# A minibinder at the strand edge of a Bacillales ATP-dependent nuclease

The starting design is a 68-residue minibinder that lays its third strand alongside a strand of an ATP-dependent nuclease from Bacillales, or possibly of one domain of it. Every statement about binding is inferred from predicted structures, and nothing has been measured.

Target sequence: MYISGIEIKNFRSFDNINIDFHEGVNVLIGHNNSGKSNLLRALAIIFDRTVKKQLSVEDFNNSLTIDSLKKQSPKIVITVRIKQSENEDLMTDELITVSNWLTKLEEPYEAKIQYEFFLPISEEKIMLIRLTKQIIKKKYGI

Starting design: MLKVEIFLNGKFVGTLEYYGYPAHSVSALDVPSEFWDRLIKEVKSKKPGEEFDFVFDGKTYRVRRLPQ

Computed backbone of the complex, before any changes:
Amino acid sequence: MYISGIEIKNFRSFDNINIDFHEGVNVLIGHNNSGKSNLLRALAIIFDRTVKKQLSVEDFNNSLTIDSLKKQSPKIVITVRIKQSENEDLMTDELITVSNWLTKLEEPYEAKIQYEFFLPISEEKIMLIRLTKQIIKKKYGI
Amino acid sequence: MLKVEIFLNGKFVGTLEYYGYPAHSVSALDVPSEFWDRLIKEVKSKKPGEEFDFVFDGKTYRVRRLPQ
């Protein structure tokens, strides 16, 4: 099984992106080190349990506006897509291990792991006020 | 702190962790944010180790609140 793609919504430098990966080596080209670093961080959120506990409202996308916060509560969504390799024969034990995430239950197998980070309704008002103040501070230097 | 495991038709489909704020979910589910908000509300009324049924959009999920 290999990572076939990642979708990232509202996370740090990413507003809404979708990247498809090829089996084997993938090369990311660009001069924006924060974009590459944030992509690796998004992958770590899915696969490293401890990283999830360290996220905060500061991890929301930098381009959030006060107007968008008035319309709906923001959330971060990171989705990793996983596919069976064309030449891969899965052992029964390997298939049992990935079975929790399967979205296609027949060969070639496909799986998905989706992480969401969000403000529960009970906490929404306080966190939106805080997030609004942070946006004003960043945008106007106050 | 709330931690739960979620099952649909006997199959594990995801987890939710809630530490006061914010909440974190990991799943293969395609559900709106209302799903998680309603689930948190119901889990708060349960004891650690308790299991219960959660109905959303015509589907019945089995939810287990983990011991803390």

Binder A23, S25 and S27 form backbone hydrogen bonds with target F118, E116 and Q114, respectively. At one end of this pairing, binder F12, V26 and A28 gather around target W101. At the other, binder L16, W36 and I40 cover target F118, while binder Y18 lies against target P120.

## The third strand and its flanking loops

The first candidate carries L29I, which is likely an improvement. This loop residue only grazes target K112 and Q114, before and after, so its own contacts do not explain the gain. Elsewhere, binder K11 gains hydrogen bonds to the backbone of target N100 and L102 and meets target L105, while binder H24 loses its hydrogen bond to target Y115. L29I is carried forward.

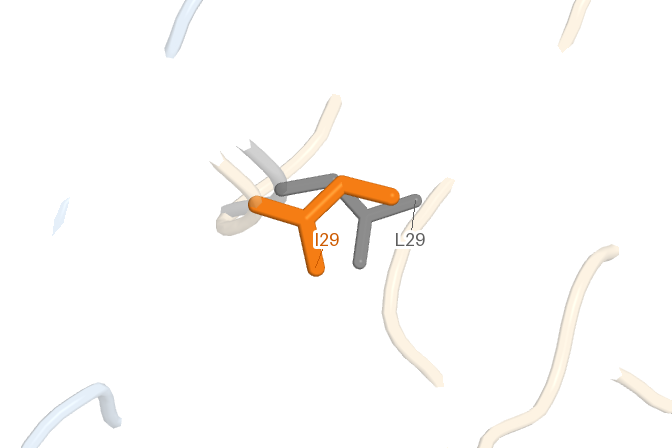
L29I, with the old side chain in gray and the new in orange; target residues, blue in close-ups, are too distant to be drawn here. The close-ups each come from a single predicted structure, whose polar contacts are dashed; some don't hold up in repeat predictions, and the text doesn't count them.

The F12V, Y21Q and I40W variant, set against the best design so far, is predicted to be a much weaker binder. Valine hardly reaches target N100 and W101, where phenylalanine rested. Position 21 trades contact with target R130 for a hydrogen bond to the backbone of target K53, and binder W40 keeps target P120 but loses target F118. Poorer cover of the target's aromatic rings is a plausible cause, though no single substitution can be blamed.

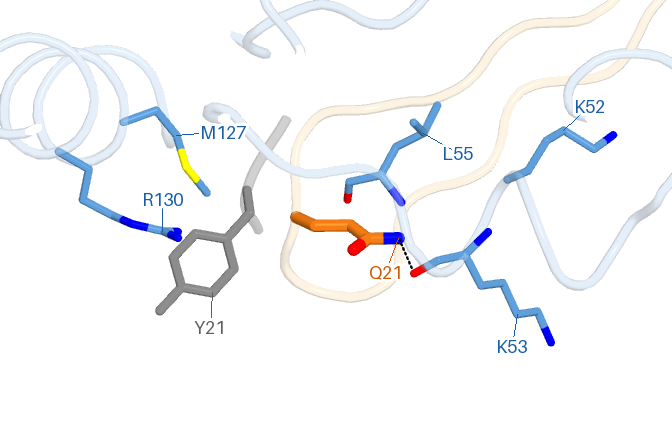
Y21Q, with target K52, K53, L55, M127 and R130.

The sequence containing S27L is expected to bind the target much more loosely. The backbone hydrogen bond with target Q114 survives, so the site itself offers no explanation. Farther away, binder K11 loses its links to target N100 and L105, and binder P22 its hydrogen bond to target Q54, suggesting a shift in how the binder sits.

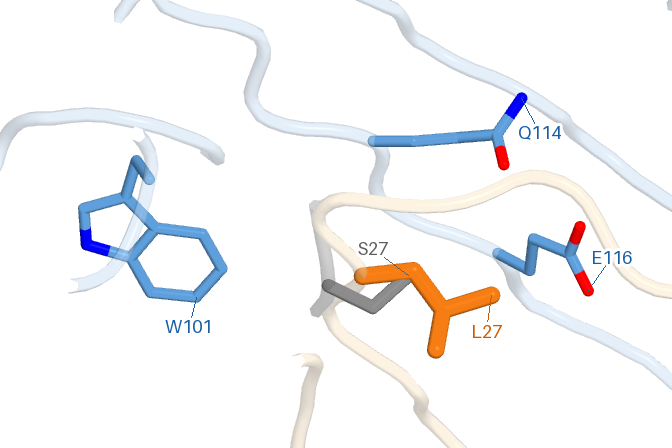
S27L, with target W101, Q114 and E116.

The I29F variant is set against the best design so far, and its predicted binding is far inferior. The ring only brushes target K112 and Q114, as isoleucine does. Binder D30 gains a hydrogen bond to target Q114, but binder K11 loses its bond to target N100, and binder P22 loses contact with target Q54 and L119. The cost may lie in these distant changes.

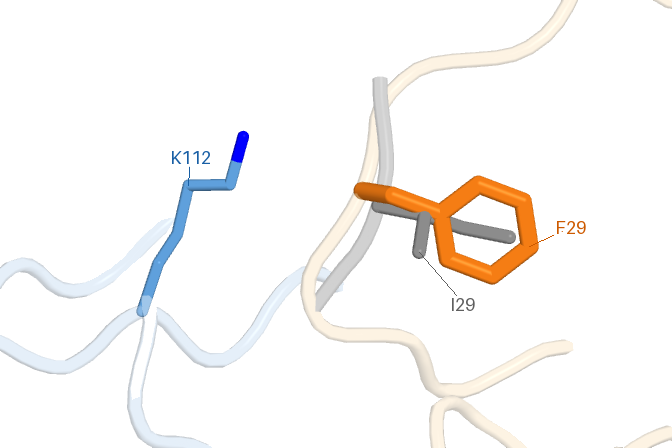
I29F, with target K112.

For the binder in complex with the target, P22G, S27L and S33R together are predicted to enhance affinity. Glycine gives up proline's close fit against target F117 and L119, while nearby binder Y19 settles onto target Q54 and F117, perhaps because the loop is more flexible. Binder L27 keeps the strand pairing. Binder R33 replaces serine's hydrogen bond to target K75 with contact on target F118, a hydrogen bond to the backbone of target L119 and a salt bridge to target E124. The credit cannot be divided here, and all three substitutions are carried forward, including the one that did badly alone.

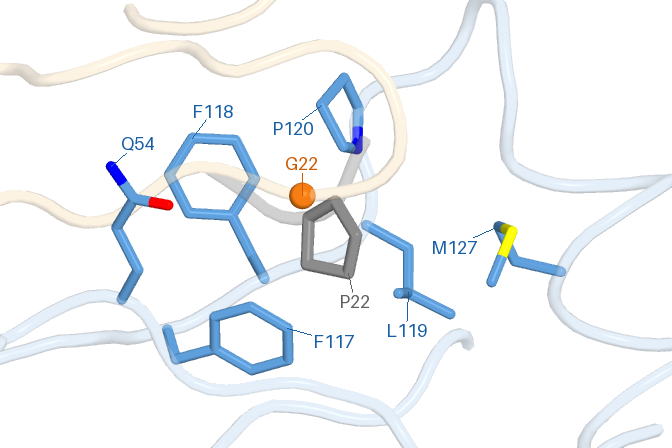
P22G, with target Q54, F117, F118, L119, P120 and M127.

## The first two strands and the loop that follows

Combining Y19P, G22N and K44R is likely a large setback. Binder Y19 rests on target Q54 and F117 and hydrogen-bonds to the backbone of target L55, whereas proline, lacking both aromatic ring and hydroxyl, only skims target Q54. Binder positions 22 and 44 make marginal contact in either form. Losing the tyrosine is the most visible cause, but this candidate does not isolate it.

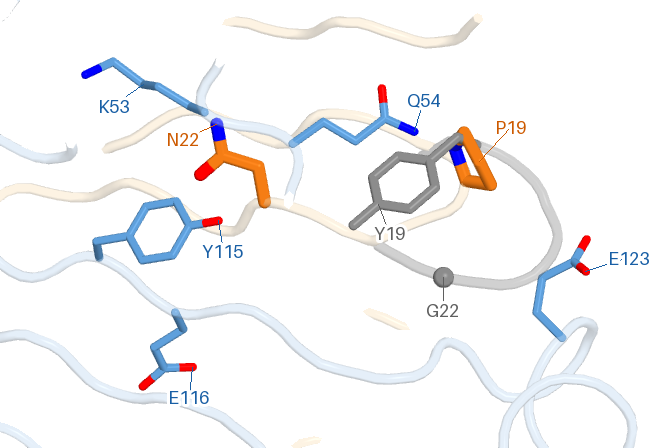
G22N and Y19P, with the old binder laid onto the new pose, near target K53, Q54, Y115, E116 and E123.

The K11W, F12L and G20R variant is a weaker predicted binder than the best design so far. Binder positions 11 and 20 stay at the fringe despite their larger side chains, and leucine loses the hold that binder F12 has on target N100 and W101. Both replacements of F12 thus give up this contact, which hints that the patch prefers a ring, although neither comes alone.

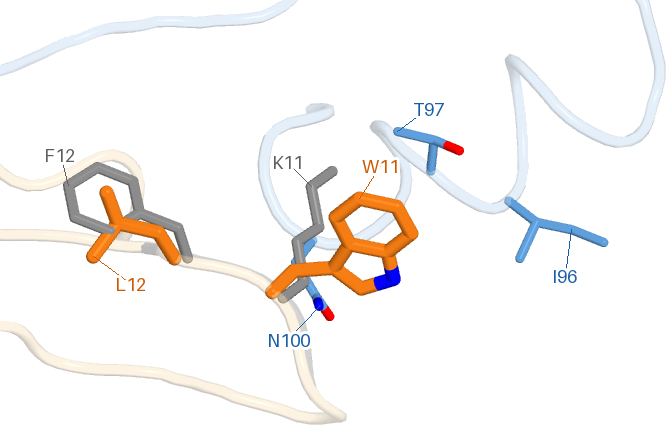
K11W and F12L, with the old binder laid onto the new pose, near target I96, T97 and N100.

The sequence containing K3R is expected to bind about as tightly as before. Neither side chain makes lasting contact with the target from the first strand, and the positive charge is conserved. The binder keeps K3.

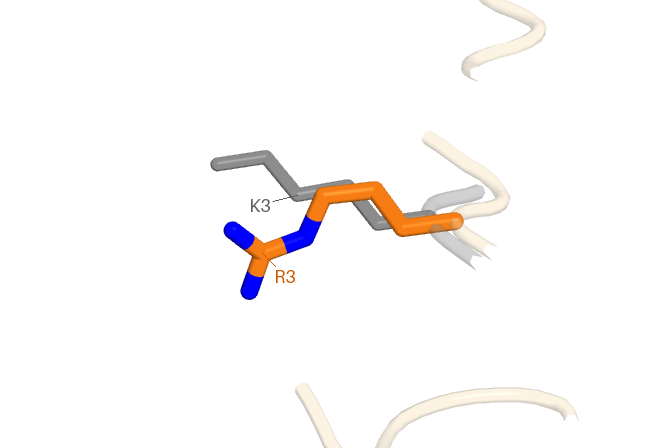
K3R, with no target residue near enough to be drawn.

Set against the best design so far, the Y19H variant shows far inferior computed binding. Histidine only grazes target K53, giving up the contacts with target Q54 and F117 and the hydrogen bond to target L55. This substitution comes alone, and it suggests that a smaller, more polar ring cannot supply tyrosine's combination of flat surface and far-reaching hydroxyl.

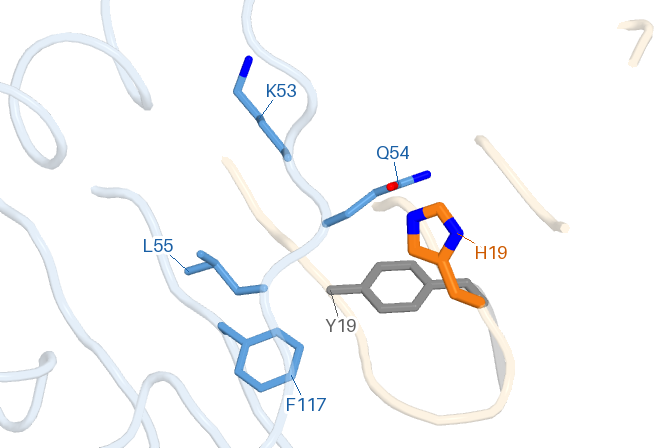
Y19H, with target K53, Q54, L55 and F117.

## The helix and the loop leading into it

I29F, now made on the design carrying P22G, S27L and S33R, is predicted to be an affinity-enhancing change. Isoleucine has no lasting target contact here, and phenylalanine lightly touches target K112 and Q114. Binder K11 gains a hydrogen bond to the backbone of target S99. Binder D30 bonds to target Q114, but it also does so in the earlier I29F candidate, so that cannot explain the reversal. One possibility is that the binder no longer has P22 contacts to lose. I29F is carried forward.

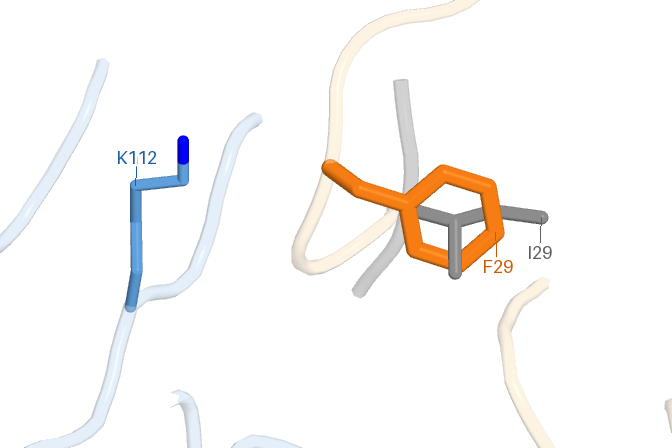
I29F in the design containing G22, L27 and R33, with target K112.

R33S is likely a wash. Serine gives up arginine's hydrogen bonds to target S73 and the backbone of target L119, along with the salt bridge to target E124, while binder Y21 gains a hydrogen bond to the backbone of target L55. That gain may compensate, or the arginine's polar contacts may be worth little in competition with water. R33 stays in the binder, but appears dispensable.

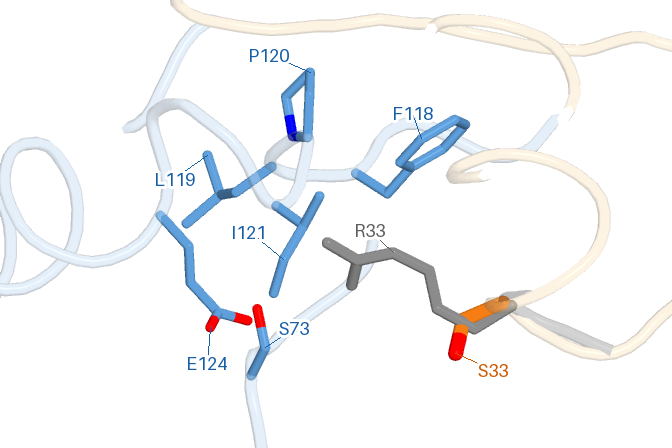
R33S, with target S73, F118, L119, P120, I121 and E124.

The K44Y variant, compared with the best design so far, is modelled as a weaker binder. Lysine only just reaches target S122 from the helix, and tyrosine finds no stable partner. The local change explains little, but binder Y19 also comes away from target Q54 and F117, which may account for the decline.

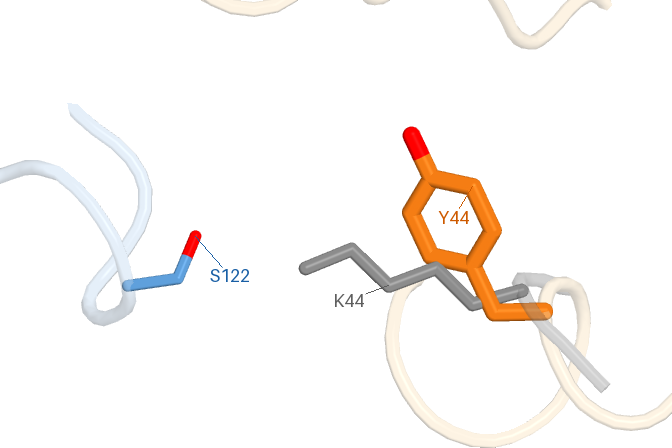
K44Y, with target S122.

## The strand pairing and the patch around target F118

The sequence containing Y19E, A23L and H24Q is predicted to bind far more loosely. Glutamate retains target Q54 but loses tyrosine's contacts with target F117 and L55. Binder L23 keeps the backbone pairing with target F118, and binder Q24 exchanges target K53 for hydrogen bonds to target Q54 and Y115. Binder L16 also leaves target F118, and binder D37 loses its bond to target I121. The result fits a need for Y19, though the other substitutions may contribute.

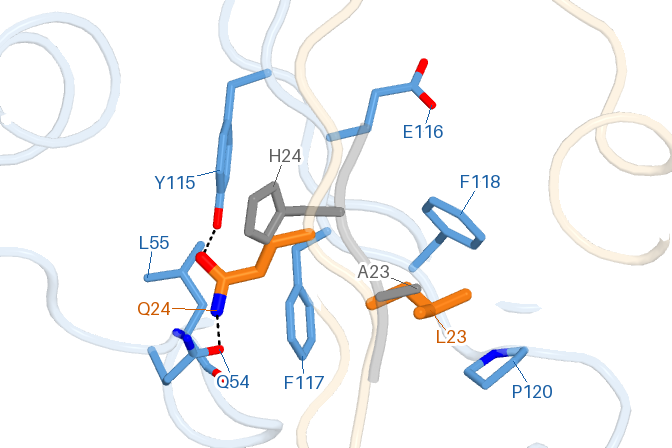
H24Q and A23L, with target Q54, L55, Y115, E116, F117, F118 and P120.

The A23K variant is compared with the best design so far, and its modelled binding is far inferior. Alanine pairs with the backbone of target F118 and nestles against that residue. Lysine does neither, ending up loosely beside target Q54, L55 and S56, while binder L16 and Y19 lose target F118 and F117, respectively. A long, charged side chain probably cannot be accommodated in this nonpolar spot without disturbing the pairing.

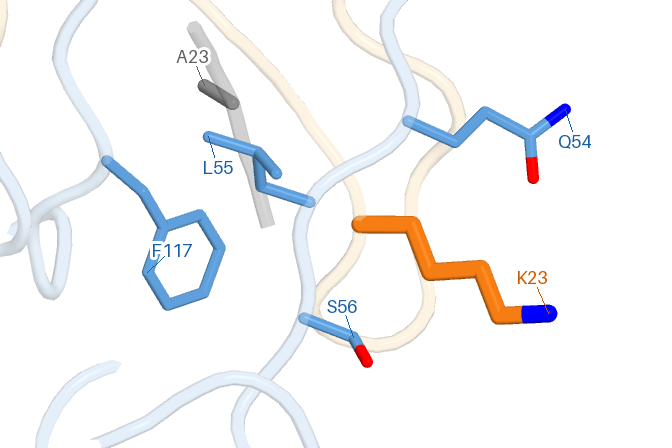
A23K, with the old binder laid onto the new pose, near target Q54, L55, S56 and F117.

In the predicted complex, I40D is a roughly affinity-neutral change. Aspartate gives up isoleucine's contact with target F118, but lies against target I121 and hydrogen-bonds to target S122. The position seems close enough to the rim for a polar contact to replace a hydrophobic one. Binder Y19 also loses target F117 without a net penalty, so that contact alone is unlikely to explain the tyrosine's value. The binder keeps I40.

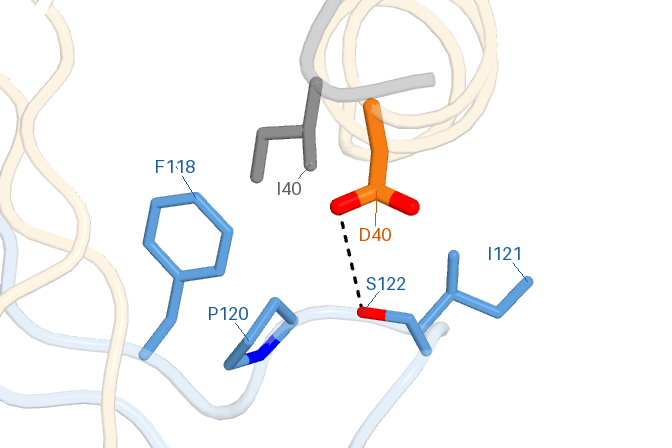
I40D, with target F118, P120, I121 and S122.

The combination of L16K, Y19S and R33M is likely a major setback. Binder K16 forms a salt bridge with target E116 in place of leucine's contact with target F118. Serine loses the tyrosine's contacts, and methionine only brushes target K75. The whole binder adopts a different pose, so these changes may be consequences of the move as much as causes.

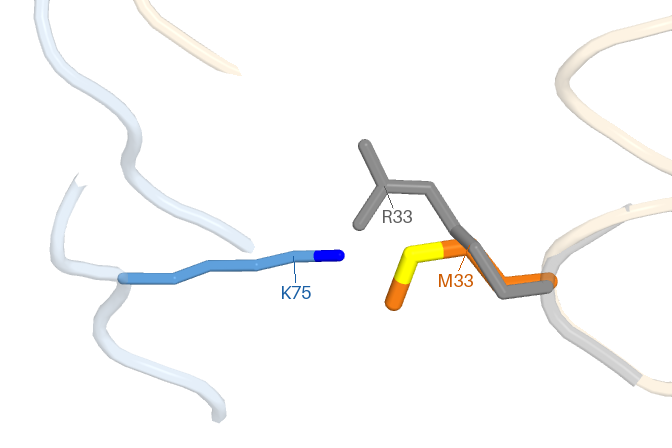
R33M, with the old binder laid onto the new pose, near target K75.

## The interface as a whole

The best design overall differs from the start by P22G, S27L, L29F and S33R. It is predicted to bind far better than the starting design, and its interface is modelled with confidence.

Final design: MLKVEIFLNGKFVGTLEYYGYGAHSVLAFDVPREFWDRLIKEVKSKKPGEEFDFVFDGKTYRVRRLPQ

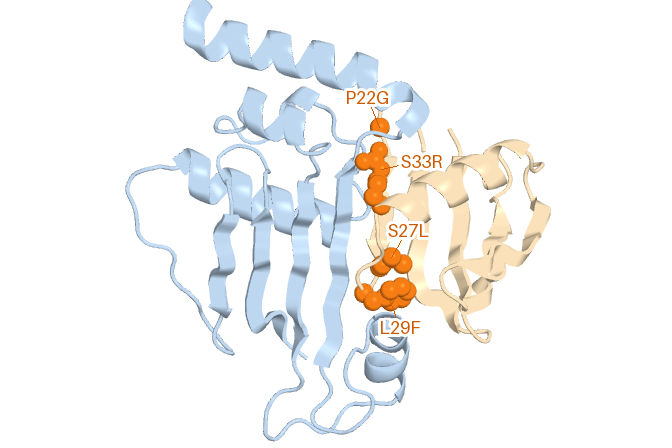
The final complex, with the target in pale blue, the binder in pale orange and the side chains that differ from the start as orange spheres.

The predictions favor a binder whose positions 23, 25 and 27 pair with the backbone of target F118, E116 and Q114, with nonpolar cover at both ends. Binder F12, V26 and A28 provide it at target W101, and binder L16 and W36 at target F118, although none of these is tested alone. The clearest side-chain preferences are for tyrosine at binder position 19, reaching target Q54, L55 and F117, and for alanine over lysine at 23.

Around that core, the predictions favor glycine at binder position 22 and leucine at 27 as part of a combination, and phenylalanine at 29 only once that combination is present, so a substitution rejected in one background can be worth revisiting in another. Position 33 accepts arginine or serine, and position 40 isoleucine or aspartate. The changes to avoid are replacing binder Y19, placing a long, charged side chain at 23, putting tyrosine at 44 and, less certainly, removing the ring at 12 or adding a charge at 16.